# Reading a nanobody interface one swap at a time

The target was a DUF4176 domain-containing protein from Eubacteriales: MVAIKELLPIGSVILLERAVKPLMIYGVRQTNESDGKEYDYIGVLYPEGNVGANAQFLFQHEDIREVIFRGYEDESRAAFLERLEEFYDKKE

The starting binder was a nanobody (VHH): EVQLVESGGGLVQPGGSLRLSCAASGFTFSDYNMSWVRQAPGKGLEWVSYILDNGDPINYADSVKGRFTISRDNSKNTLYLQMNSLRAEDTASYYCARIGSTTGMMDVWGQGTLVTVSS

Structure prediction before any mutation:
């Protein structure tokens, strides 16, 4: 898993290794109930979006081959990342 | 063992048609989204079409829209690509790909079937 401050912003459009289509990131640090693993990102098929459960995917930062578009960043996002770091520091 | 075997490729004249098949075995075919990808000689992999596990086609590459149709028959464990109005630029090896249900990456693909469009 990647460091919190290295996470891509939501709204980023990326292409995974061995991917057939781009994904758009819409969440970070998500746990997959099926395998119990935590993933850096959850994304949907781009450009179709959330067309159903099998169009949402969990992946790690290291699986990203290309960042096609980096999502919007502002002060509120920076504050969110600080709170997220604080959460994981307490979880340890 | 998980296998995908493509067939139906060959030599065809421009304007012609071919139907590709992909026979799946060793896994529950109806649980997986599938895709066709292609690789022209000396070129990188190009996405062609994507179909959901329930048989609903999602989309096509702009270069093939209106000419190619993806479909599947879950009772026969088979994925299809109907290719009409073929052009020289469609010349490529065509691969059937299984889409990993967690990551959305191709996790299994076949040996490919060669399509040559030439006058």
């Amino acid at each position: 898993m990647v460091a919190i401050k290295e996470l891509l912003p939501i709204g980023s459009v990326i292409l995974l290794e061995r991917a057939v289509k781009p994904l758009m990131i819409y969440g970070v640090r998500q746990t997959n109930e099926s395998d119990g693993k935590e993933y850096d990102y959850i994304g949907v098929l781009y450009p179709e979006g959330n067309v159903g459960a099998n169009a949402q995917f969990l992946f790690q930062h290291e699986d990203i081959r290309e960042v096609i578009f980096r999502g919007y960043e502002d002060e509120s996002r920076a504050a969110f990342l600080e709170r997220l770091e604080e959460f994981y520091d307490k979880k340890e | 063992e998980v296998q995908l075997v493509e067939s139906g490729g060959g030599l065809v004249q421009p304007g012609g048609s071919l139907r590709l098949s992909c026979a799946a075995s060793g896994f529950t075919f109806s649980d997986y989204n599938m895709s066709w990808v292609r690789q022209a000689p000396g070129k990188g992999l190009e996405w062609v079409s994507y179909i959901l596990d329930n048989g609903d086609p999602i989309n096509y590459a702009d270069s093939v829209k209106g000419r190619f149709t993806i479909s599947r028959d879950n009772s026969k464990n088979t994925l299809y690509l109907q290719m009409n109005s073929l052009r020289a630029e469609d010349t490529a090896s065509y691969y059937c790909a299984r889409i990993g249900s967690t990551t959305g990456m191709m996790d299994v693909w076949g040996q490919g079937t060669l399509v040559t469009v030439s006058s």

The site spanned target strands and loops. CDR1 and CDR2 met target N54, with CDR2 also covering target K21, L45, E48 and V51. Framework W47 lay against target V20 and K21. In CDR3, T102 paired backbones with target L58, while M105 and M106 rested against target R18.

All structures and binding outcomes here were computed rather than measured. Numbering is sequential along each chain, not by an antibody scheme, and residues are the nanobody's unless marked as the target's. Each step was compared with the template, the best design up to that point.

## 1. D53L/G104A

D53 in CDR2 hydrogen-bonded to target N54, and G104 in CDR3 grazed target F57. The double variant's predicted affinity sank far below the template's. No reliable binding geometry emerged. A lost hydrogen bond or crowding at 104 could have been responsible, but the swaps were not separated.

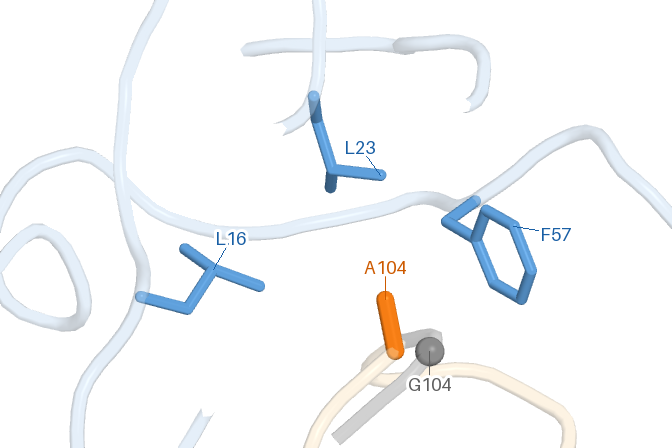
G104A near target L16, L23 and F57, with the old side chain gray, the new one orange and target residues blue. Each close-up shows one of several predicted models, with close polar atoms joined by dashes; the description keeps to bonds found in a majority of the models.

## 2. I99T

I99 in CDR3 had no persistent target contact. The variant was predicted to bind less avidly than the template. Its placement was uncertain; perhaps the smaller, polar threonine supported the loop less well.

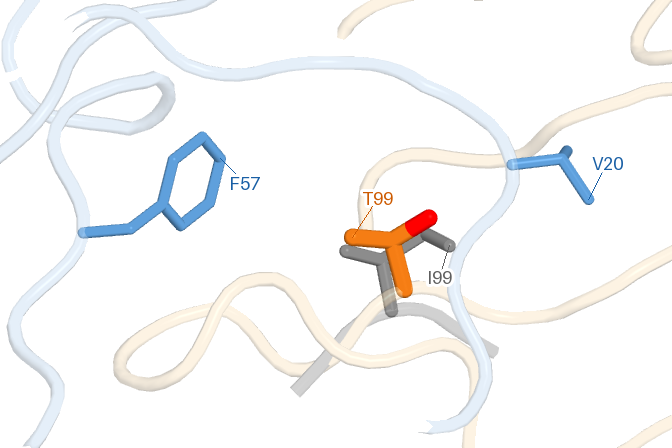
I99T beside target V20 and F57.

## 3. N33T

N33 in CDR1 hydrogen-bonded to the backbone of target N54. With N33T in place, modelled engagement was much worse than the template's. No convincing complex formed, and threonine may have been too short to replace the amide's bond.

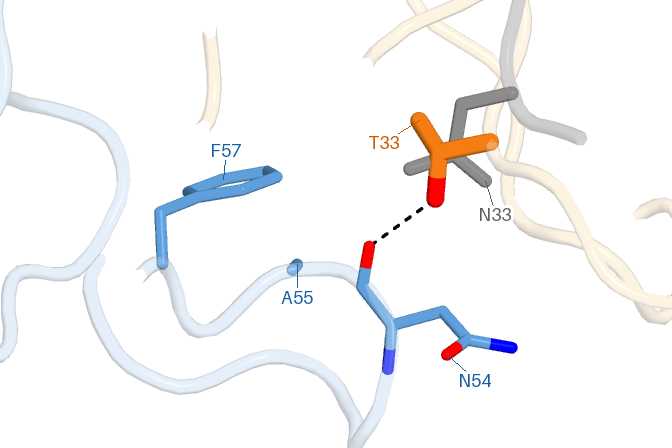
N33T with target N54, A55 and F57.

## 4. I58Y

I58 in CDR2 rested against target E48 and V51. Carrying I58Y, the binder was severely impaired in predicted binding. It found no dependable orientation, possibly because the ring was too bulky for this patch.

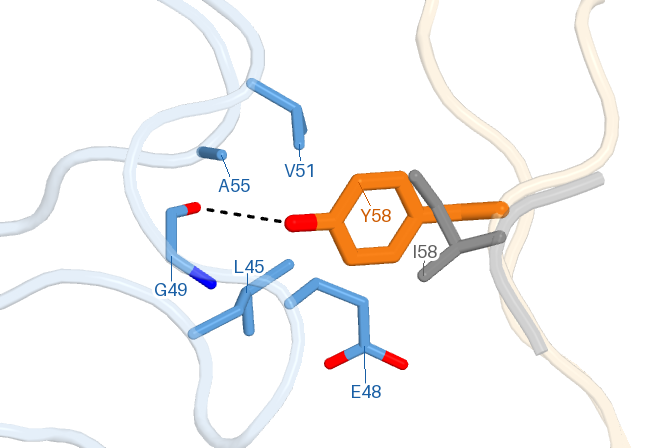
I58Y near target L45, E48 and V51.

## 5. Y50K

Y50 in CDR2 lay across target K21 and L45. For the lysine variant, computed affinity declined steeply. The complex was poorly defined. Trading an aromatic surface for a positive charge beside target K21 plausibly cost packing and added repulsion.

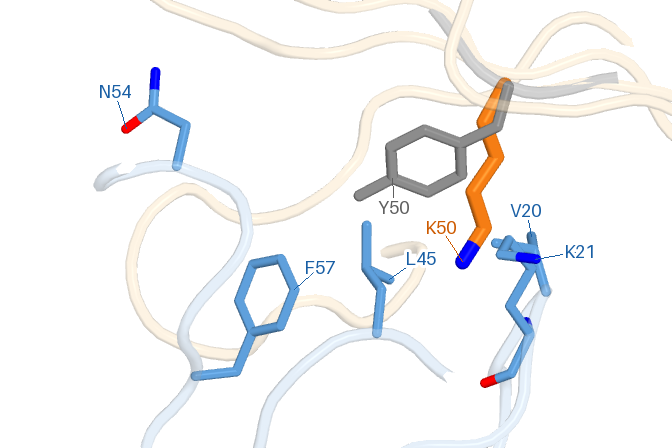
Y50K, laid onto the template's pose, with target V20, K21 and L45.

## 6. T103Y

T103 in CDR3 lightly brushed target L16, L23, F57 and L58. Introducing tyrosine was a major setback for predicted binding. The variant could not be placed reliably, suggesting that those light contacts left little room for a ring.

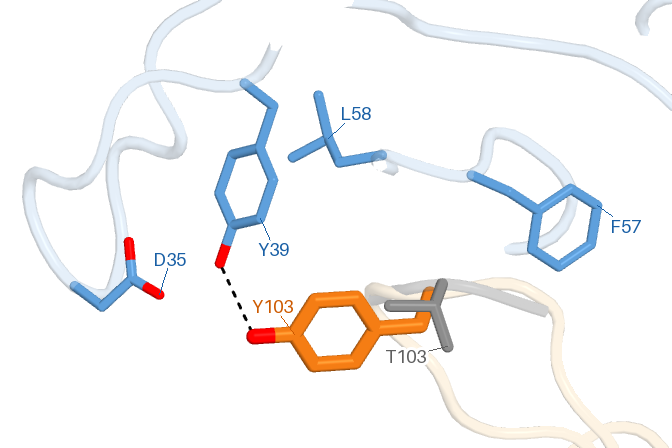
T103Y with target D35, Y39, F57 and L58.

## 7. G104D

This swap put a carboxylate where glycine had skimmed target F57. Predicted affinity fell below the template's. No clear pose emerged, and the hydrophobic neighborhood probably suited neither the charge nor the added volume.

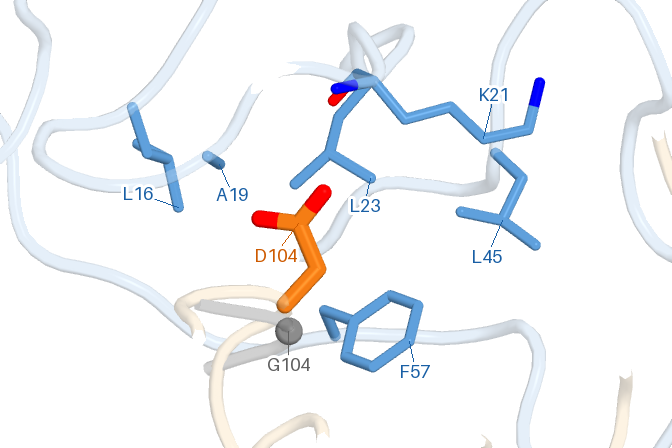
G104D among target L16, K21, L23 and F57.

## 8. M105L

M105 in CDR3 contacted target L16, E17, R18 and D63. The leucine variant was expected to bind far less avidly than the template. Its docking was unresolved; a branched hydrophobe may have fitted poorly where flexible methionine could adapt.

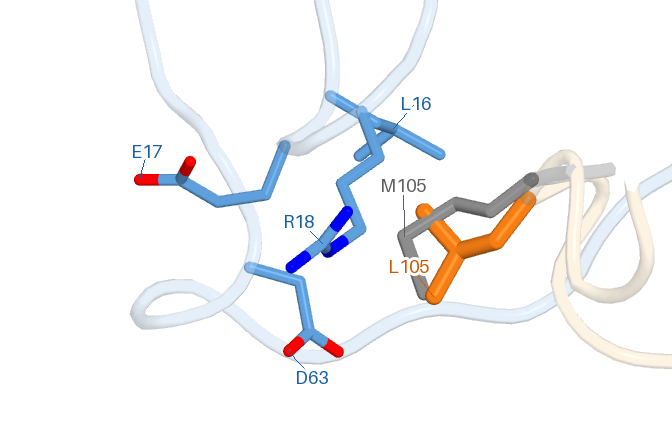
M105L beside target L16, E17, R18 and D63.

## 9. M105D

The same methionine, lying along target L16 to R18, became aspartate. With M105D in place, the target was predicted to be engaged far better, and this became the template. D105 kept the packing against target L16 and R18 and formed a salt bridge with that arginine, which lost its contact with framework W109. The charge pairing probably outweighed the lost packing.

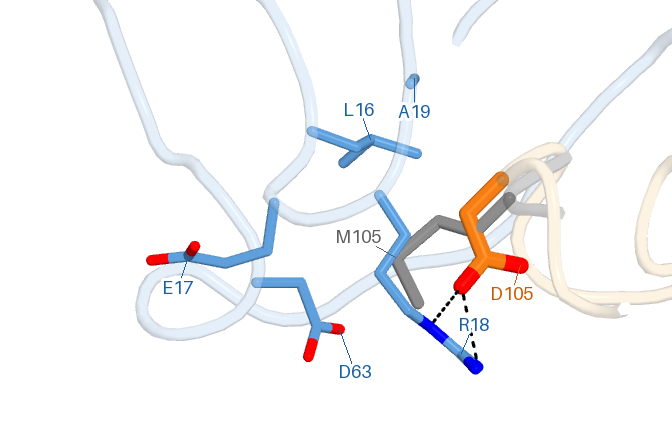
M105D with target L16, E17, R18, A19 and D63.

## 10. D53T

D53 both hydrogen-bonded to and leaned against target N54. Carrying D53T, the binder was essentially unchanged in predicted binding, so the template kept aspartate. Threonine preserved the hydrogen bond, suggesting that a small polar group sufficed without a charge.

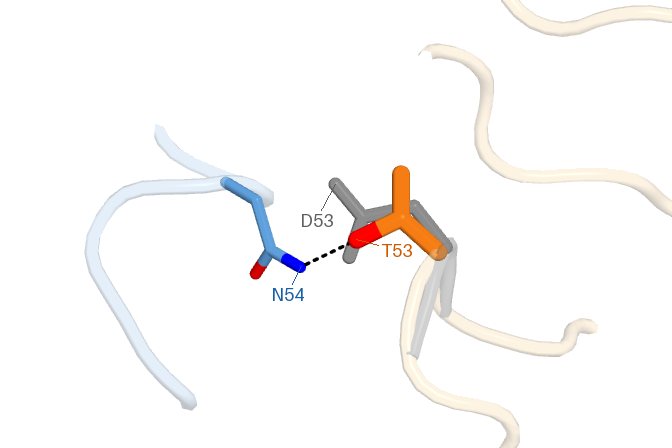
D53T beside target N54.

## 11. G100D

G100 in CDR3 made only glancing contact with target F57. For G100D, computed affinity improved, and the swap was carried forward. D100 itself still only grazed target F57, but D105 gained hydrogen bonds to the backbone of target R18 and A19, while M106 lost its backbone pairing with target R18. The benefit seemed indirect, perhaps a resettling of CDR3.

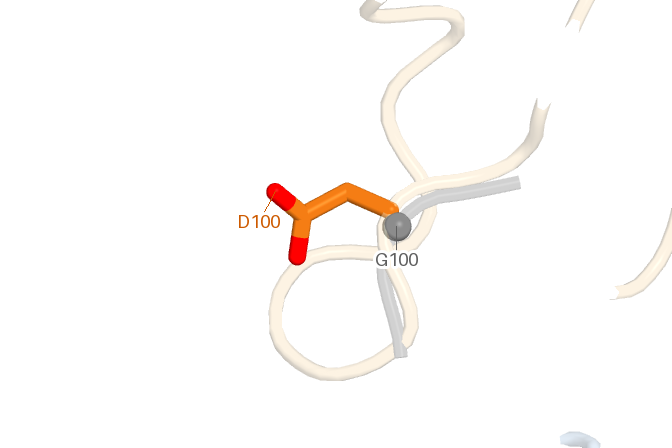
G100D, with no target residue close enough to be drawn.

## 12. D100K/G104P

Both D100 and G104 skimmed target F57, and G104 also brushed target L16. Together the swaps were a large setback for modelled binding. No trustworthy complex emerged. Charge reversal, proline's backbone constraint or both could have disturbed the loop.

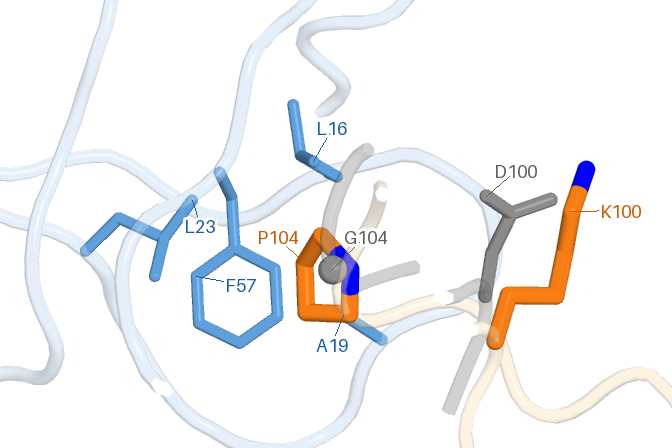
D100K/G104P with target L16, A19, L23 and F57.

## 13. D107Y

D107 in CDR3 hydrogen-bonded through its backbone to target R18. The variant's predicted affinity dropped far below the template's. Its position on the target was uncertain. A backbone bond alone does not explain a side-chain preference, though a negative charge near the arginine may have helped.

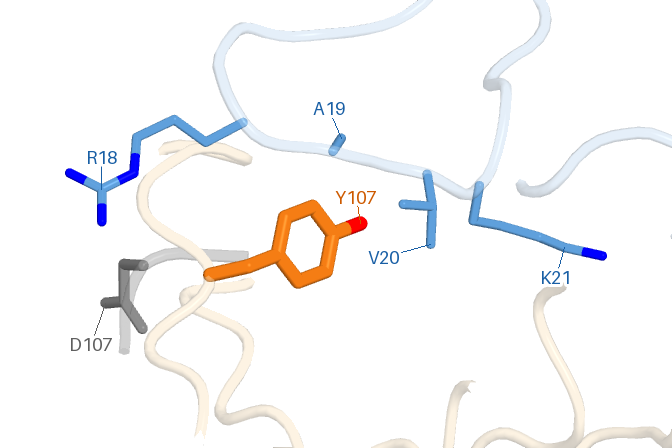
D107Y near target R18, A19, V20 and K21.

## 14. D53W

Tryptophan replaced the aspartate that hydrogen-bonded to target N54. This variant was predicted to bind much less avidly than the template. W53 lay against target N54 without the hydrogen bond, so bulk apparently could not substitute for the polar interaction.

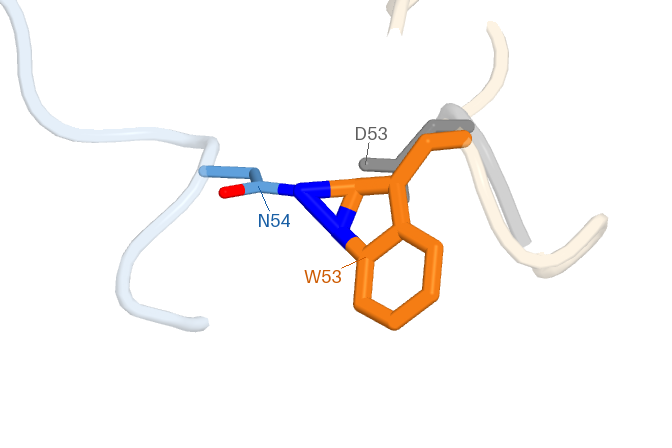
D53W next to target N54.

## 15. D105L

D105 sat against target L16 and R18 and bonded to the backbone of target R18 and A19. With D105L in place, modelled engagement was far worse than the template's. As in step 8, leucine gave no reliable pose. Its side chain could not supply those hydrogen bonds, which likely contributed.

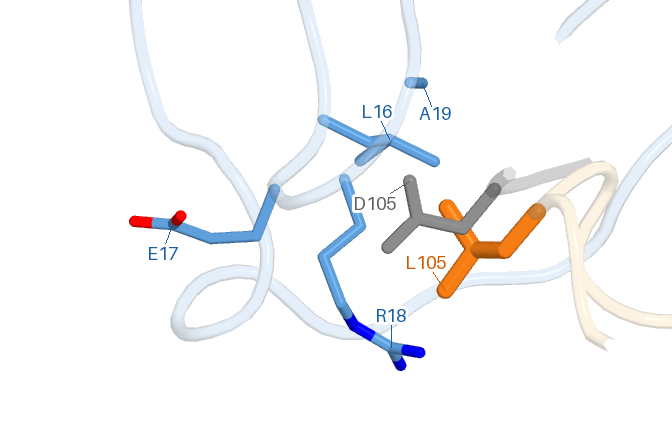
D105L with target L16, E17, R18 and A19.

## 16. I58R

I58 still covered target E48 and V51. Carrying arginine there, the binder was heavily impaired in predicted binding. R58 made no lasting target contact despite the nearby glutamate, and P57 now met target V51. Taken with I58Y, this suggested a need for compact hydrophobic packing.

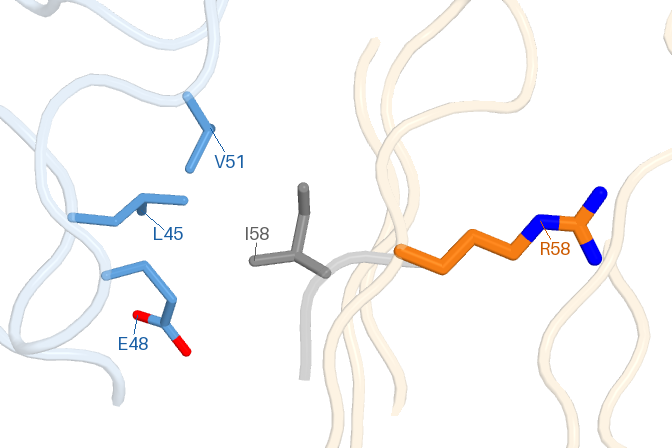
I58R beside target L45, E48 and V51.

## 17. T103L

T103 loosely contacted target L16, L23, F57, L58 and F59. For T103L, computed affinity declined. Leucine kept those light contacts and also grazed target D63. D105 lost its bonds to the target backbone, framework V37 lost contact with target V20, and M106 regained its backbone pairing with target R18. The larger side chain seemed to undo the rearrangement of step 11.

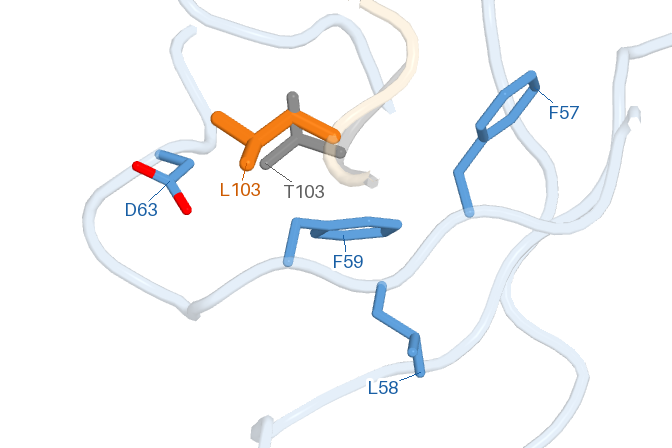
T103L with target F57, L58, F59 and D63.

## 18. G104M

G104 lay just within reach of target L16 and F57. Introducing methionine was a severe setback for predicted binding. No well-defined complex formed. Every variant lacking this glycine had fared worse, pointing to tight space or a backbone shape that favored glycine.

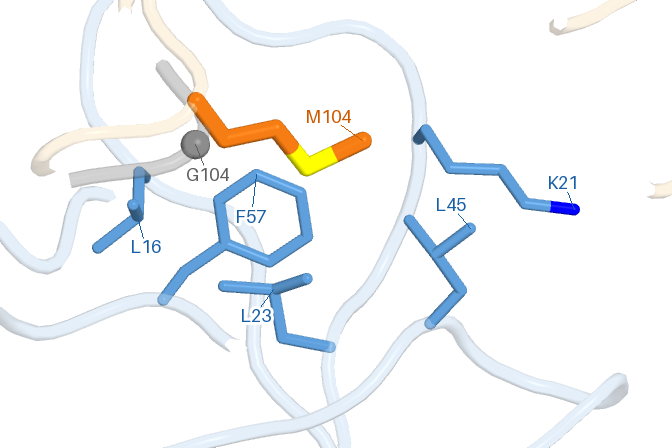
G104M among target L16, L23, L45 and F57.

## 19. D53N/M106F

D53 hydrogen-bonded to target N54, while M106 in CDR3 rested on target A19 and V20. The double variant's predicted affinity rose above the template's, and both swaps were kept. N53 retained the hydrogen bond, F106 extended the packing to target K21, and I58 gained contact with target L45. The broader aromatic surface may have helped, but neither swap was tested alone.

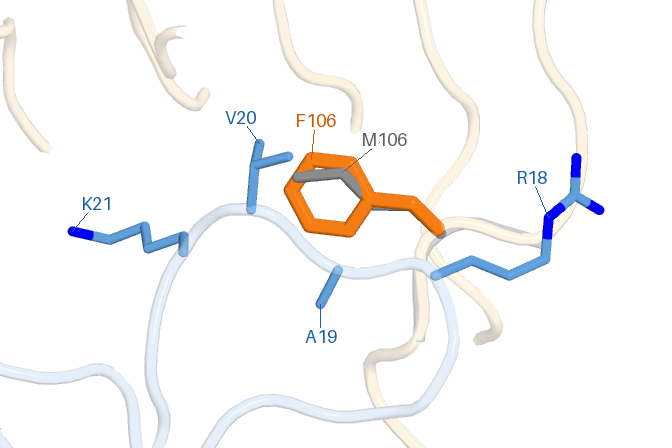
M106F with target R18, A19, V20 and K21.

## The final design and what the target wants

The best design carried D53N/G100D/M105D/M106F and was predicted to bind far better than the starting nanobody, with a confidently modelled interface.

Its sequence was: EVQLVESGGGLVQPGGSLRLSCAASGFTFSDYNMSWVRQAPGKGLEWVSYILNNGDPINYADSVKGRFTISRDNSKNTLYLQMNSLRAEDTASYYCARIDSTTGDFDVWGQGTLVTVSS

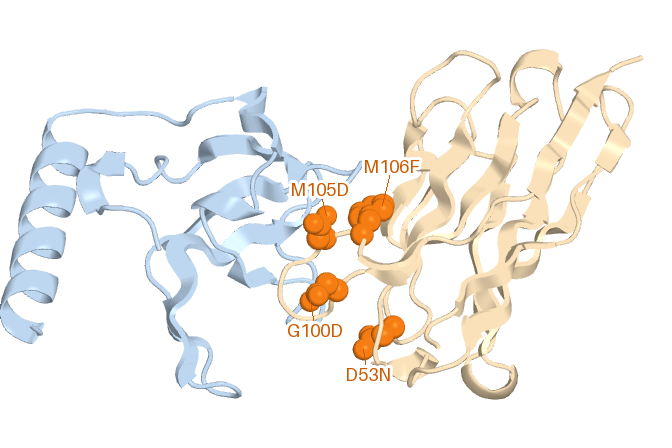
The final complex, with the target pale blue, the nanobody pale orange and side chains that differ from the start as orange spheres.

The predictions favored aspartate at 105 most clearly. It first formed a salt bridge with target R18 and, in the final complex, hydrogen-bonded to the backbone of target E17, R18 and A19. Around it they favored I99, aspartates at 100 and 107, a small threonine at 103 and glycine at 104. F106 over target A19 to K21 was favored in combination with N53.

Outside CDR3, they favored asparagine at 33 and a small hydrogen-bonding residue at 53 to hold target N54, an aromatic ring at 50, and compact isoleucine at 58. W47, N59 and T102 also carried contacts from start to finish but were never varied.

The predictions argued against leucine at 105, positive charge at 50 or 58, large rings at 53, 58 or 107, and added bulk at 103 or 104, where light contact did not appear to mean spare room.